The target is a GerMN domain-containing protein from a bacterium of the candidate phyla.

Target sequence: MVRIKKILFISTKNKLNTDETRTIKVFYSNNNLDPQISCNKVFPVDRIISKSGSLIENTLKALLGEMNRVDVEKEYDTNINQGTFVKSWSLKDGVARVDFNDILELNAGGSCRVSAIRAQITETLKQFPTVQEVIISIDGRSEDILQP

Its binding site combines loops and helices. One loop stretch includes Asn31, Pro35 and Ile37, and another runs from Glu75 to Asn79. Arg69, Val72 and Glu73 lie on one helix, and Cys112, Arg113 and Ala116 on another.

The binder is a 65-residue miniprotein that meets this site with two helices.

Starting design: PLAASAYGEERERAFRALVRAFRALRYMYYGGEISLEEYRELRREYRRAIREVLRRLDEEADAAA

Structure prediction before any mutation:
């Protein structure tokens, strides 16, 4: 039998220990910072992620996660469809290759939206000095995807 | 606790609907269906409307307590 009073510090881990976490950036559009709503300007938002596991994978999960209230109130938006997930990824010789499900390009017509999607993924991964180039694929295809 | 949790989920769903609406507005602008000025005006109207919905949900949760 457990007395609940001393076990229910459910918010204790919400203040993550800096030794077990790191701050990374995810990149979104922003209606205030880019009042012309241009096609390829993206802006960083801080996210706290676990140090355990893959830096690339955890960063992409943060990018694809649901927008939080504070960020939306500050006019941040994502151009990436909900339901998009990473199927696989690799990083070799500075080239990050990331394969997504086909939700990434669902209804993604037009050069503006395509550029915004590419900018969000590319700038988010290129924040890391080990990533110099990003190659995006969808269900294994990299040449006929996200076309203007 | 369950009632409070249910209201929290409703607030979160309303917020997520706003996010999807904002995204749809931007895609209409990108596609040329609305002008930049129409986009900004509609975005302001949606923002005002959803803040009202969230306020009402908060009032209902307080009244149910």
């Amino acid at each position: 039998m457990v007395r609940i009073k001393k076990i229910l510090f459910i918010s204790t881990k919400n203040k993550l220990n800096t030794d077990e976490t790191r701050t990374i950036k995810v990149f979104y559009s922003n209606n205030n910072l880019d009042p012309q709503i241009s096609c390829n300007k993206v802006f960083p938002v801080d996210r706290i992620i676990s140090k355990s596991g893959s830096l690339i994978e955890n960063t992409l999960k943060a990018l694809l996660g649901e927008m939080n209230r504070v960020d939306v109130e500050k006019e941040y938006d994502t151009n990436i469809n909900q339901g998009t997930f990473v199927k696989s990824w690799s990083l070799k010789d500075g080239v990050a290759r990331v394969d997504f499900n086909d939700i990434l390009e669902l209804n993604a017509g037009g050069s503006c939206r395509v550029s915004a999607i590419r900018a969000q993924i590319t700038e988010t991964l290129k924040q890391f000095p080990t990533v110099q180039e990003v190659i995006i694929s969808i269900d294994g295809r990299s040449e006929d995807i996200l076309q203007p | 606790p369950l009632a409070a949790s249910a209201y929290g989920e409703e607030r979160e769903r309303a917020f997520r609907a706003l996010v999807r609406a904002f995204r749809a507005l931007r895609y209409m602008y990108y596609g040329g269906e609305i002008s930049l000025e129409e986009y900004r005006e509609l975005r302001r109207e949606y923002r005002r409307a959803i803040r009202e919905v969230l306020r009402r949900l908060d009032e209902e949760a307080d009244a149910a307590a």

All structures and binding effects here are computed, and none is measured. Each variant is made from, and compared with, the best design so far, called the parent.

## Variant 1: R40P

When R40P is introduced into the parent, predicted binding is weakened. Arg40, on the binder's second helix, hydrogen bonds to the backbone of target Pro35. Proline cannot donate that bond and tends to distort helices, so either effect could be responsible. The variant has no reliably modelled pose.

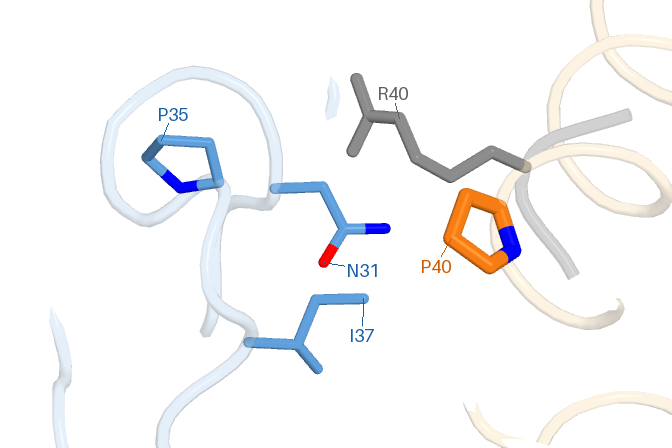
R40P near target Asn31, Pro35 and Ile37, with the old side chain gray, the new one orange and target residues blue. The close-ups each come from a single predicted structure, whose polar contacts are dashed; the text goes by what most predictions agree on, which may be fewer bonds.

## Variant 2: R26G

The R26G variant is predicted to be a much weaker binder than the parent. Arg26, on the first helix, lies against target Asp77, forms a salt bridge with it, and hydrogen bonds to Asn79 and the Thr78 backbone. Glycine offers none of this and also favors helices poorly, which may be why no convincing complex emerges.

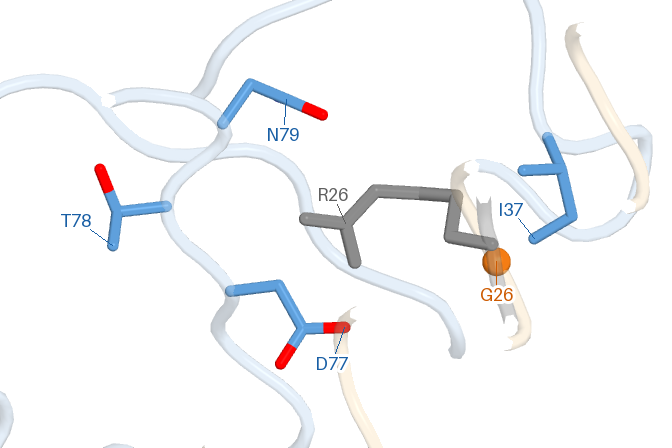
R26G laid onto the parent's pose, with target Ile37, Asp77, Thr78 and Asn79.

## Variant 3: Y29L

Y29L is expected to make the binder less sticky toward the target. Tyr29, late in the first helix, rests on target Ile37 and hydrogen bonds to the backbone of Gln36. Leucine remains hydrophobic but has neither the hydroxyl nor the ring's reach. Its placement is uncertain, so we cannot tell which loss matters more.

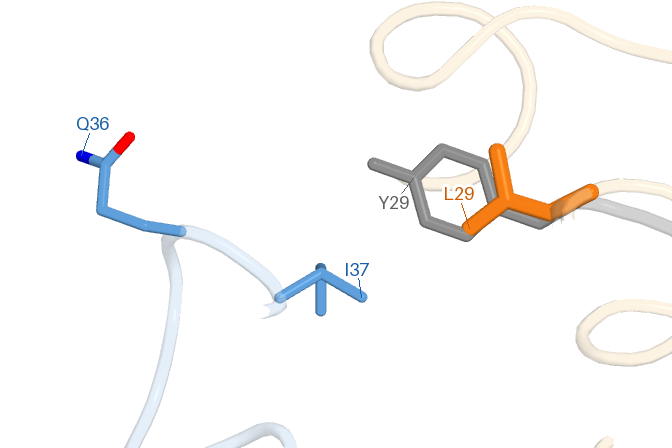
Y29L beside target Gln36 and Ile37.

## Variant 4: R43K

With R43K in the parent, modelled binding weakens. Arg43, on the second helix, touches target Asn31 and forms salt bridges with Glu75 and Asp77. Lysine keeps the charge, yet gives no dependable pose. Positive charge alone is evidently insufficient, and arginine's broad, flat end may contribute through its shape.

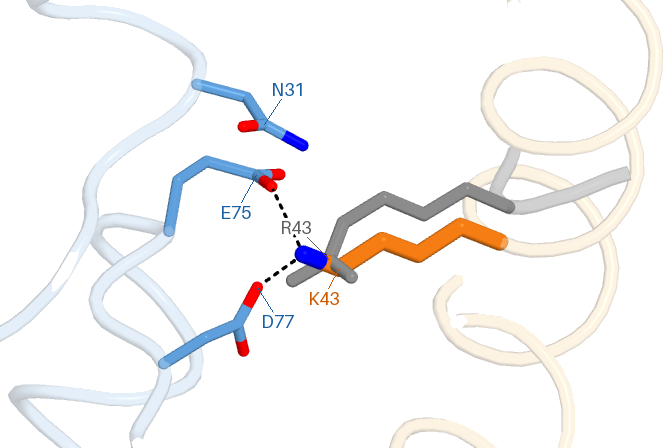
R43K with target Asn31, Glu75 and Asp77.

## Variant 5: R26K and Y27F

Set against the parent, the R26K and Y27F variant is predicted to bind about equally well. Lys26 keeps the salt bridge to target Asp77 and the hydrogen bonds to Thr78 and Asn79, though it no longer lies snugly against Asp77. Next door, Phe27 gives up tyrosine's hydrogen bond to target Arg113, stays against that residue and also meets Asn79.

Elsewhere, binder Glu12 and Arg23 gain salt bridges to target Arg69 and Asp77, while binder Phe22 leaves Val72 and Tyr29 loses its bond to Gln36. Gains and losses may cancel, and neither edit is carried forward.

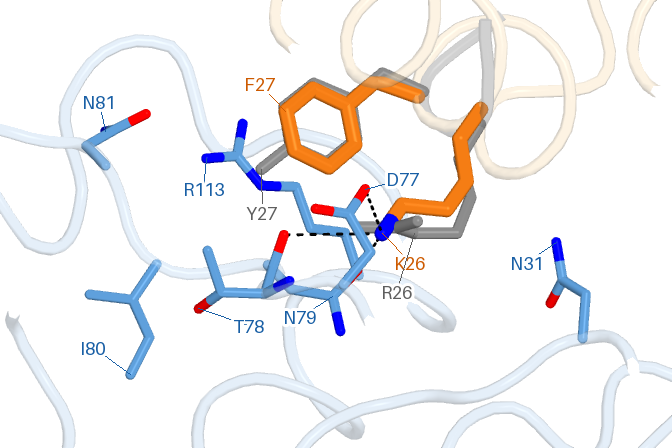
R26K and Y27F with target Asp77, Thr78, Asn79 and Arg113.

## Variant 6: F15M and L54A

Together, F15M and L54A render the binder far less sticky in the prediction. Phe15, on the first helix, covers target Asn68, Arg69 and Val72, while Leu54, on the second, only grazes Arg69. Replacing a rigid ring with a flexible chain and shortening the leucine could loosen this end of the interface. No trustworthy pose results, and the two effects cannot be separated.

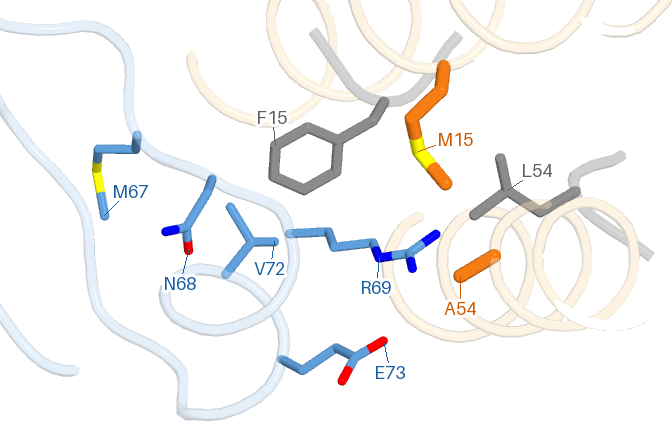
F15M and L54A near target Asn68, Arg69, Val72 and Glu73.

## Variant 7: Y30I

When Y30I enters the parent, predicted binding falls sharply. Tyr30, at the end of the first helix, sits against target Cys112 and Arg113. Isoleucine is shorter and branches close to the backbone, so it probably cannot fill the space that the ring occupies. The model finds no secure docking.

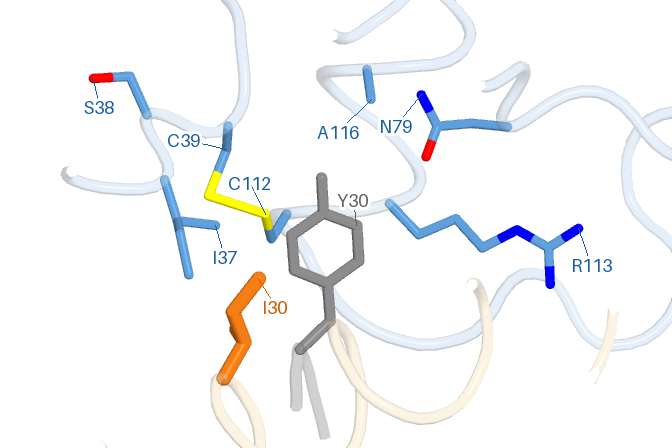
Y30I with target Ile37, Cys112, Arg113 and Ala116.

## Variant 8: V19Y and L36V

The variant carrying V19Y and L36V is a much weaker predicted binder than the parent. Val19, on the first helix, touches target Val72, and Leu36, early in the second, touches Gln36 and Ile37. Tyrosine might crowd the first contact, and valine might fall short of the second. With both changed and the pose unresolved, either could be at fault.

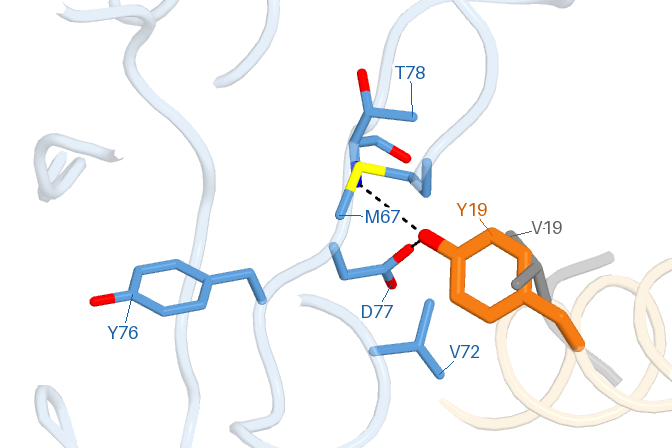
V19Y near target Met67, Val72 and Asp77.

## Variant 9: F15I

F15I is computed to leave the binder far less sticky. Here Phe15 changes alone, and the complex cannot be modelled with confidence. Isoleucine is also hydrophobic, so the result suggests that the surface formed by target Asn68, Arg69 and Val72 needs the particular shape of the phenyl ring.

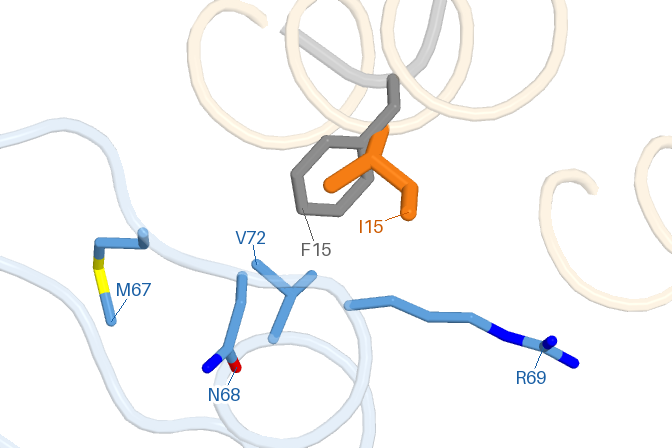
F15I with target Met67, Asn68, Arg69 and Val72.

## Variant 10: E12K

Introducing E12K greatly weakens predicted binding. Glu12, on the first helix, sits near target Glu66, so reversing its charge might seem helpful. That contact does not explain the result, and the variant has no settled pose. One possibility is that lysine is repelled by target Arg69, which Glu12 pairs with in variant 5.

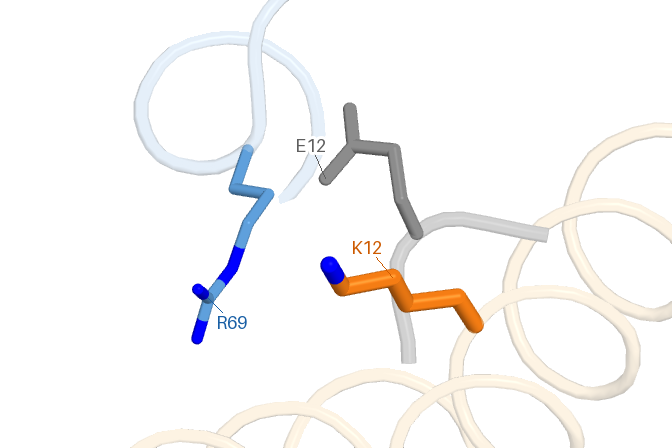
E12K beside target Arg69.

## Variant 11: F15Y

The F15Y variant is expected to bind more weakly than the parent, and its docking is uncertain. Tyrosine preserves the ring that meets target Asn68, Arg69 and Val72, and the penalty is milder than with isoleucine. We can infer that the ring helps, while the added hydroxyl may lack room or a partner.

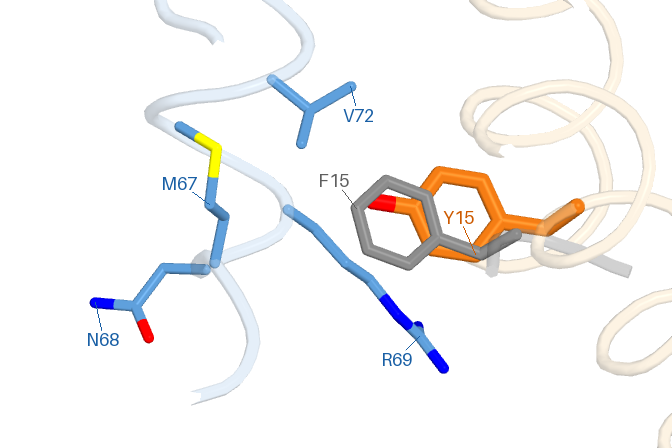
F15Y with target Met67, Asn68, Arg69 and Val72.

## Variant 12: R43Y

R43Y renders the binder stickier in the prediction. Tyr43 gives up arginine's salt bridges to target Glu75 and Asp77, but keeps the Asn31 contact, lies against Glu75 and hydrogen bonds to it. Recalling lysine's result, a flat group able to donate a hydrogen bond seems to matter more here than charge.

Binder Arg23 now pairs with Asp77, perhaps compensating for the lost bridge, and binder Leu54 settles against target Arg69 and Glu73. Binder Arg11 is no longer close to the like-charged Arg69, though the Phe22 contact with Val72 and the Tyr29 bond to Gln36 disappear. This variant becomes the parent.

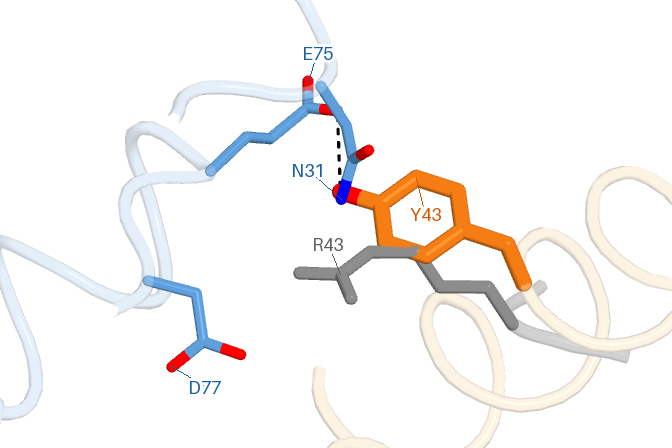
R43Y with target Asn31, Glu75 and Asp77.

## Variant 13: Y39T

When Y39T is introduced into the new parent, modelled binding is weakened. Tyr39, on the second helix, touches target Ile37 and hydrogen bonds to Asn31. Threonine keeps the Ile37 contact but loses the bond, presumably because its hydroxyl cannot reach. Binder Tyr43 also loses its bond to target Glu75, and binder Arg16 its salt bridge to Glu66. A new bridge from binder Arg47 to Glu75 apparently does not make up the difference.

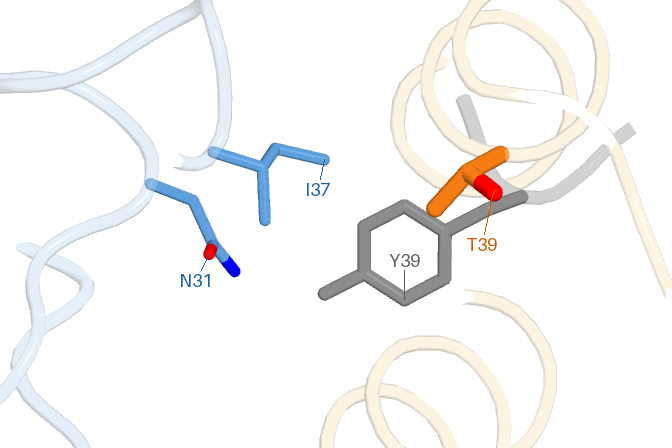
Y39T with target Asn31 and Ile37.

## Variant 14: Y46N

The Y46N variant is predicted to be a far weaker binder than the parent, with no credible pose. Tyr46, on the second helix, only brushes target Val72, too little to explain such a drop. The ring may instead support the binder's own helix packing, a job poorly suited to small, polar asparagine.

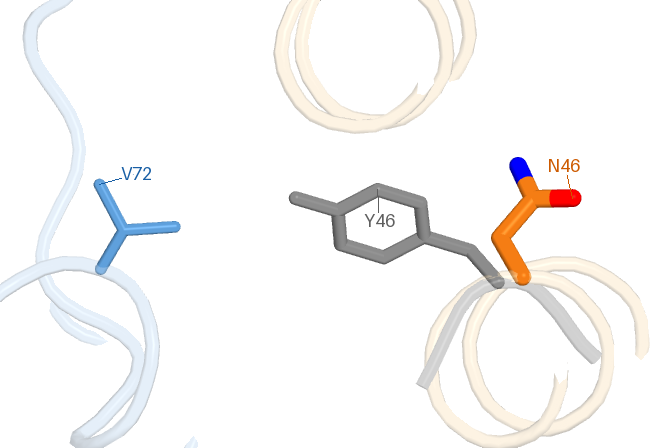
Y46N beside target Val72.

## Variant 15: R23F and R26Y

R23F and R26Y together are expected to make the binder much less sticky. In this parent, Arg23 forms a salt bridge with target Asp77, and Arg26 hydrogen bonds to Asn79. The edits replace two flexible positive side chains on the first helix with bulky rings, probably a poor match for this acidic, polar loop. The pose becomes unreliable, and neither edit can be singled out.

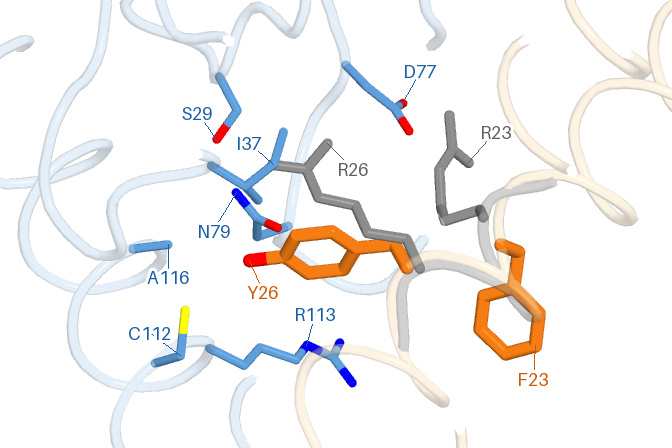
R23F and R26Y laid onto the parent's pose, with target Ile37, Asp77, Asn79 and Arg113.

## Variant 16: Y30W

With Y30W in the parent, predicted binding improves. Trp30 retains tyrosine's contacts with target Cys112 and Arg113, extends to Ile37, Cys39, Asn79 and Ala116, and hydrogen bonds to the Ile37 backbone. The larger ring system appears to fill the space between the target's loops and helix, consistent with the poor result for the smaller isoleucine.

Nearby, binder Arg23 gains a bond to the target's Thr78 backbone, and binder Arg26 meets Ile37 as Leu36 leaves it. Y30W is carried forward alongside R43Y.

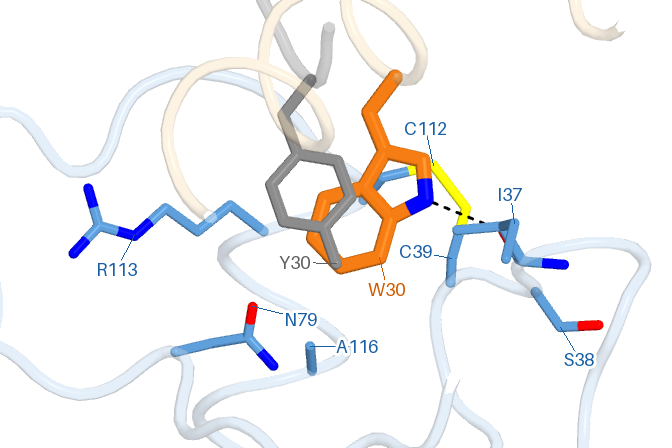
Y30W with target Ile37, Cys39, Asn79, Cys112, Arg113 and Ala116.

## Variant 17: Y27F and L57A

Set against the parent, the Y27F and L57A variant is a stronger predicted binder. Phe27 again trades the hydrogen bond to target Arg113 for contact with Asn79, while staying against Arg113. Ala57, on the second helix, loses leucine's contact with target Arg69 and makes no lasting replacement. Binder Val19 also leaves Val72, and Glu12 comes near the like-charged Glu66.

These contacts do not readily explain the gain. Since Y27F is never tested alone, and neither is L57A, the credit belongs to the pair. Both are kept.

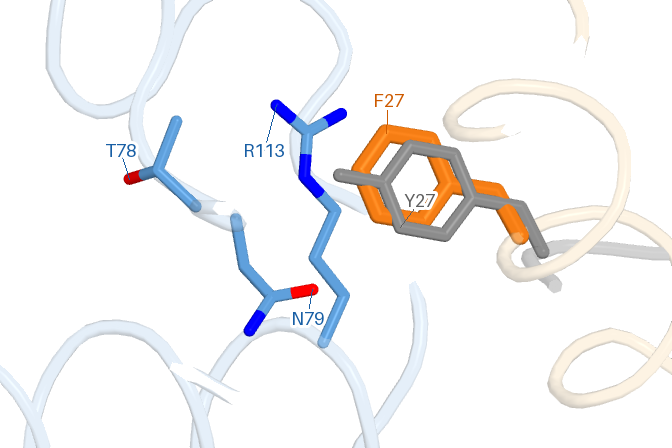
Y27F with target Thr78, Asn79 and Arg113.

## What this target wants

The best design carries Y27F, Y30W, R43Y and L57A. It has a confidently modelled interface and is predicted to bind far better than the starting design.

Final design: PLAASAYGEERERAFRALVRAFRALRFMYWGGEISLEEYRELYREYRRAIREVLRRADEEADAAA

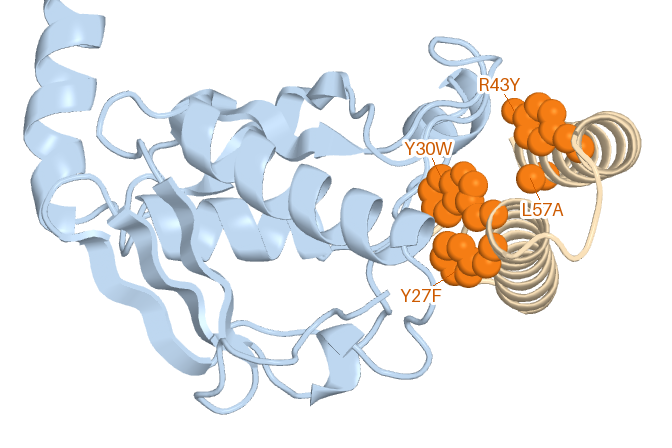
The final complex, with the target pale blue, the binder pale orange and the changed side chains as orange spheres.

The predictions favor aromatic side chains at several binder positions. Position 30 prefers tryptophan, wedged among target Ile37, Cys112 and Arg113. Position 15 prefers phenylalanine over target Asn68, Arg69 and Val72. Tyrosines at 39 and 43 combine packing with hydrogen bonds to target Asn31 and Glu75, and Tyr29 covers Ile37. Phenylalanine suits position 27, at least in company with Ala57.

They also favor long, positive side chains facing the target's Asp77 loop, supplied by Arg23 and Arg26, although lysine at 26 is tolerated alongside Phe27. Binder Arg40 and Arg47 add hydrogen bonds to the target backbone.

The predictions argue against replacing the rings at 15, 29, 30, 39 or 46 with smaller side chains, adding a hydroxyl at 15, or placing lysine at 12 or 43. They likewise disfavor glycine at 26, proline at 40, and rings at both 23 and 26. Even residues with little target contact, such as Tyr46, or an apparently unfavorable neighbor, such as Glu12, can be worth keeping.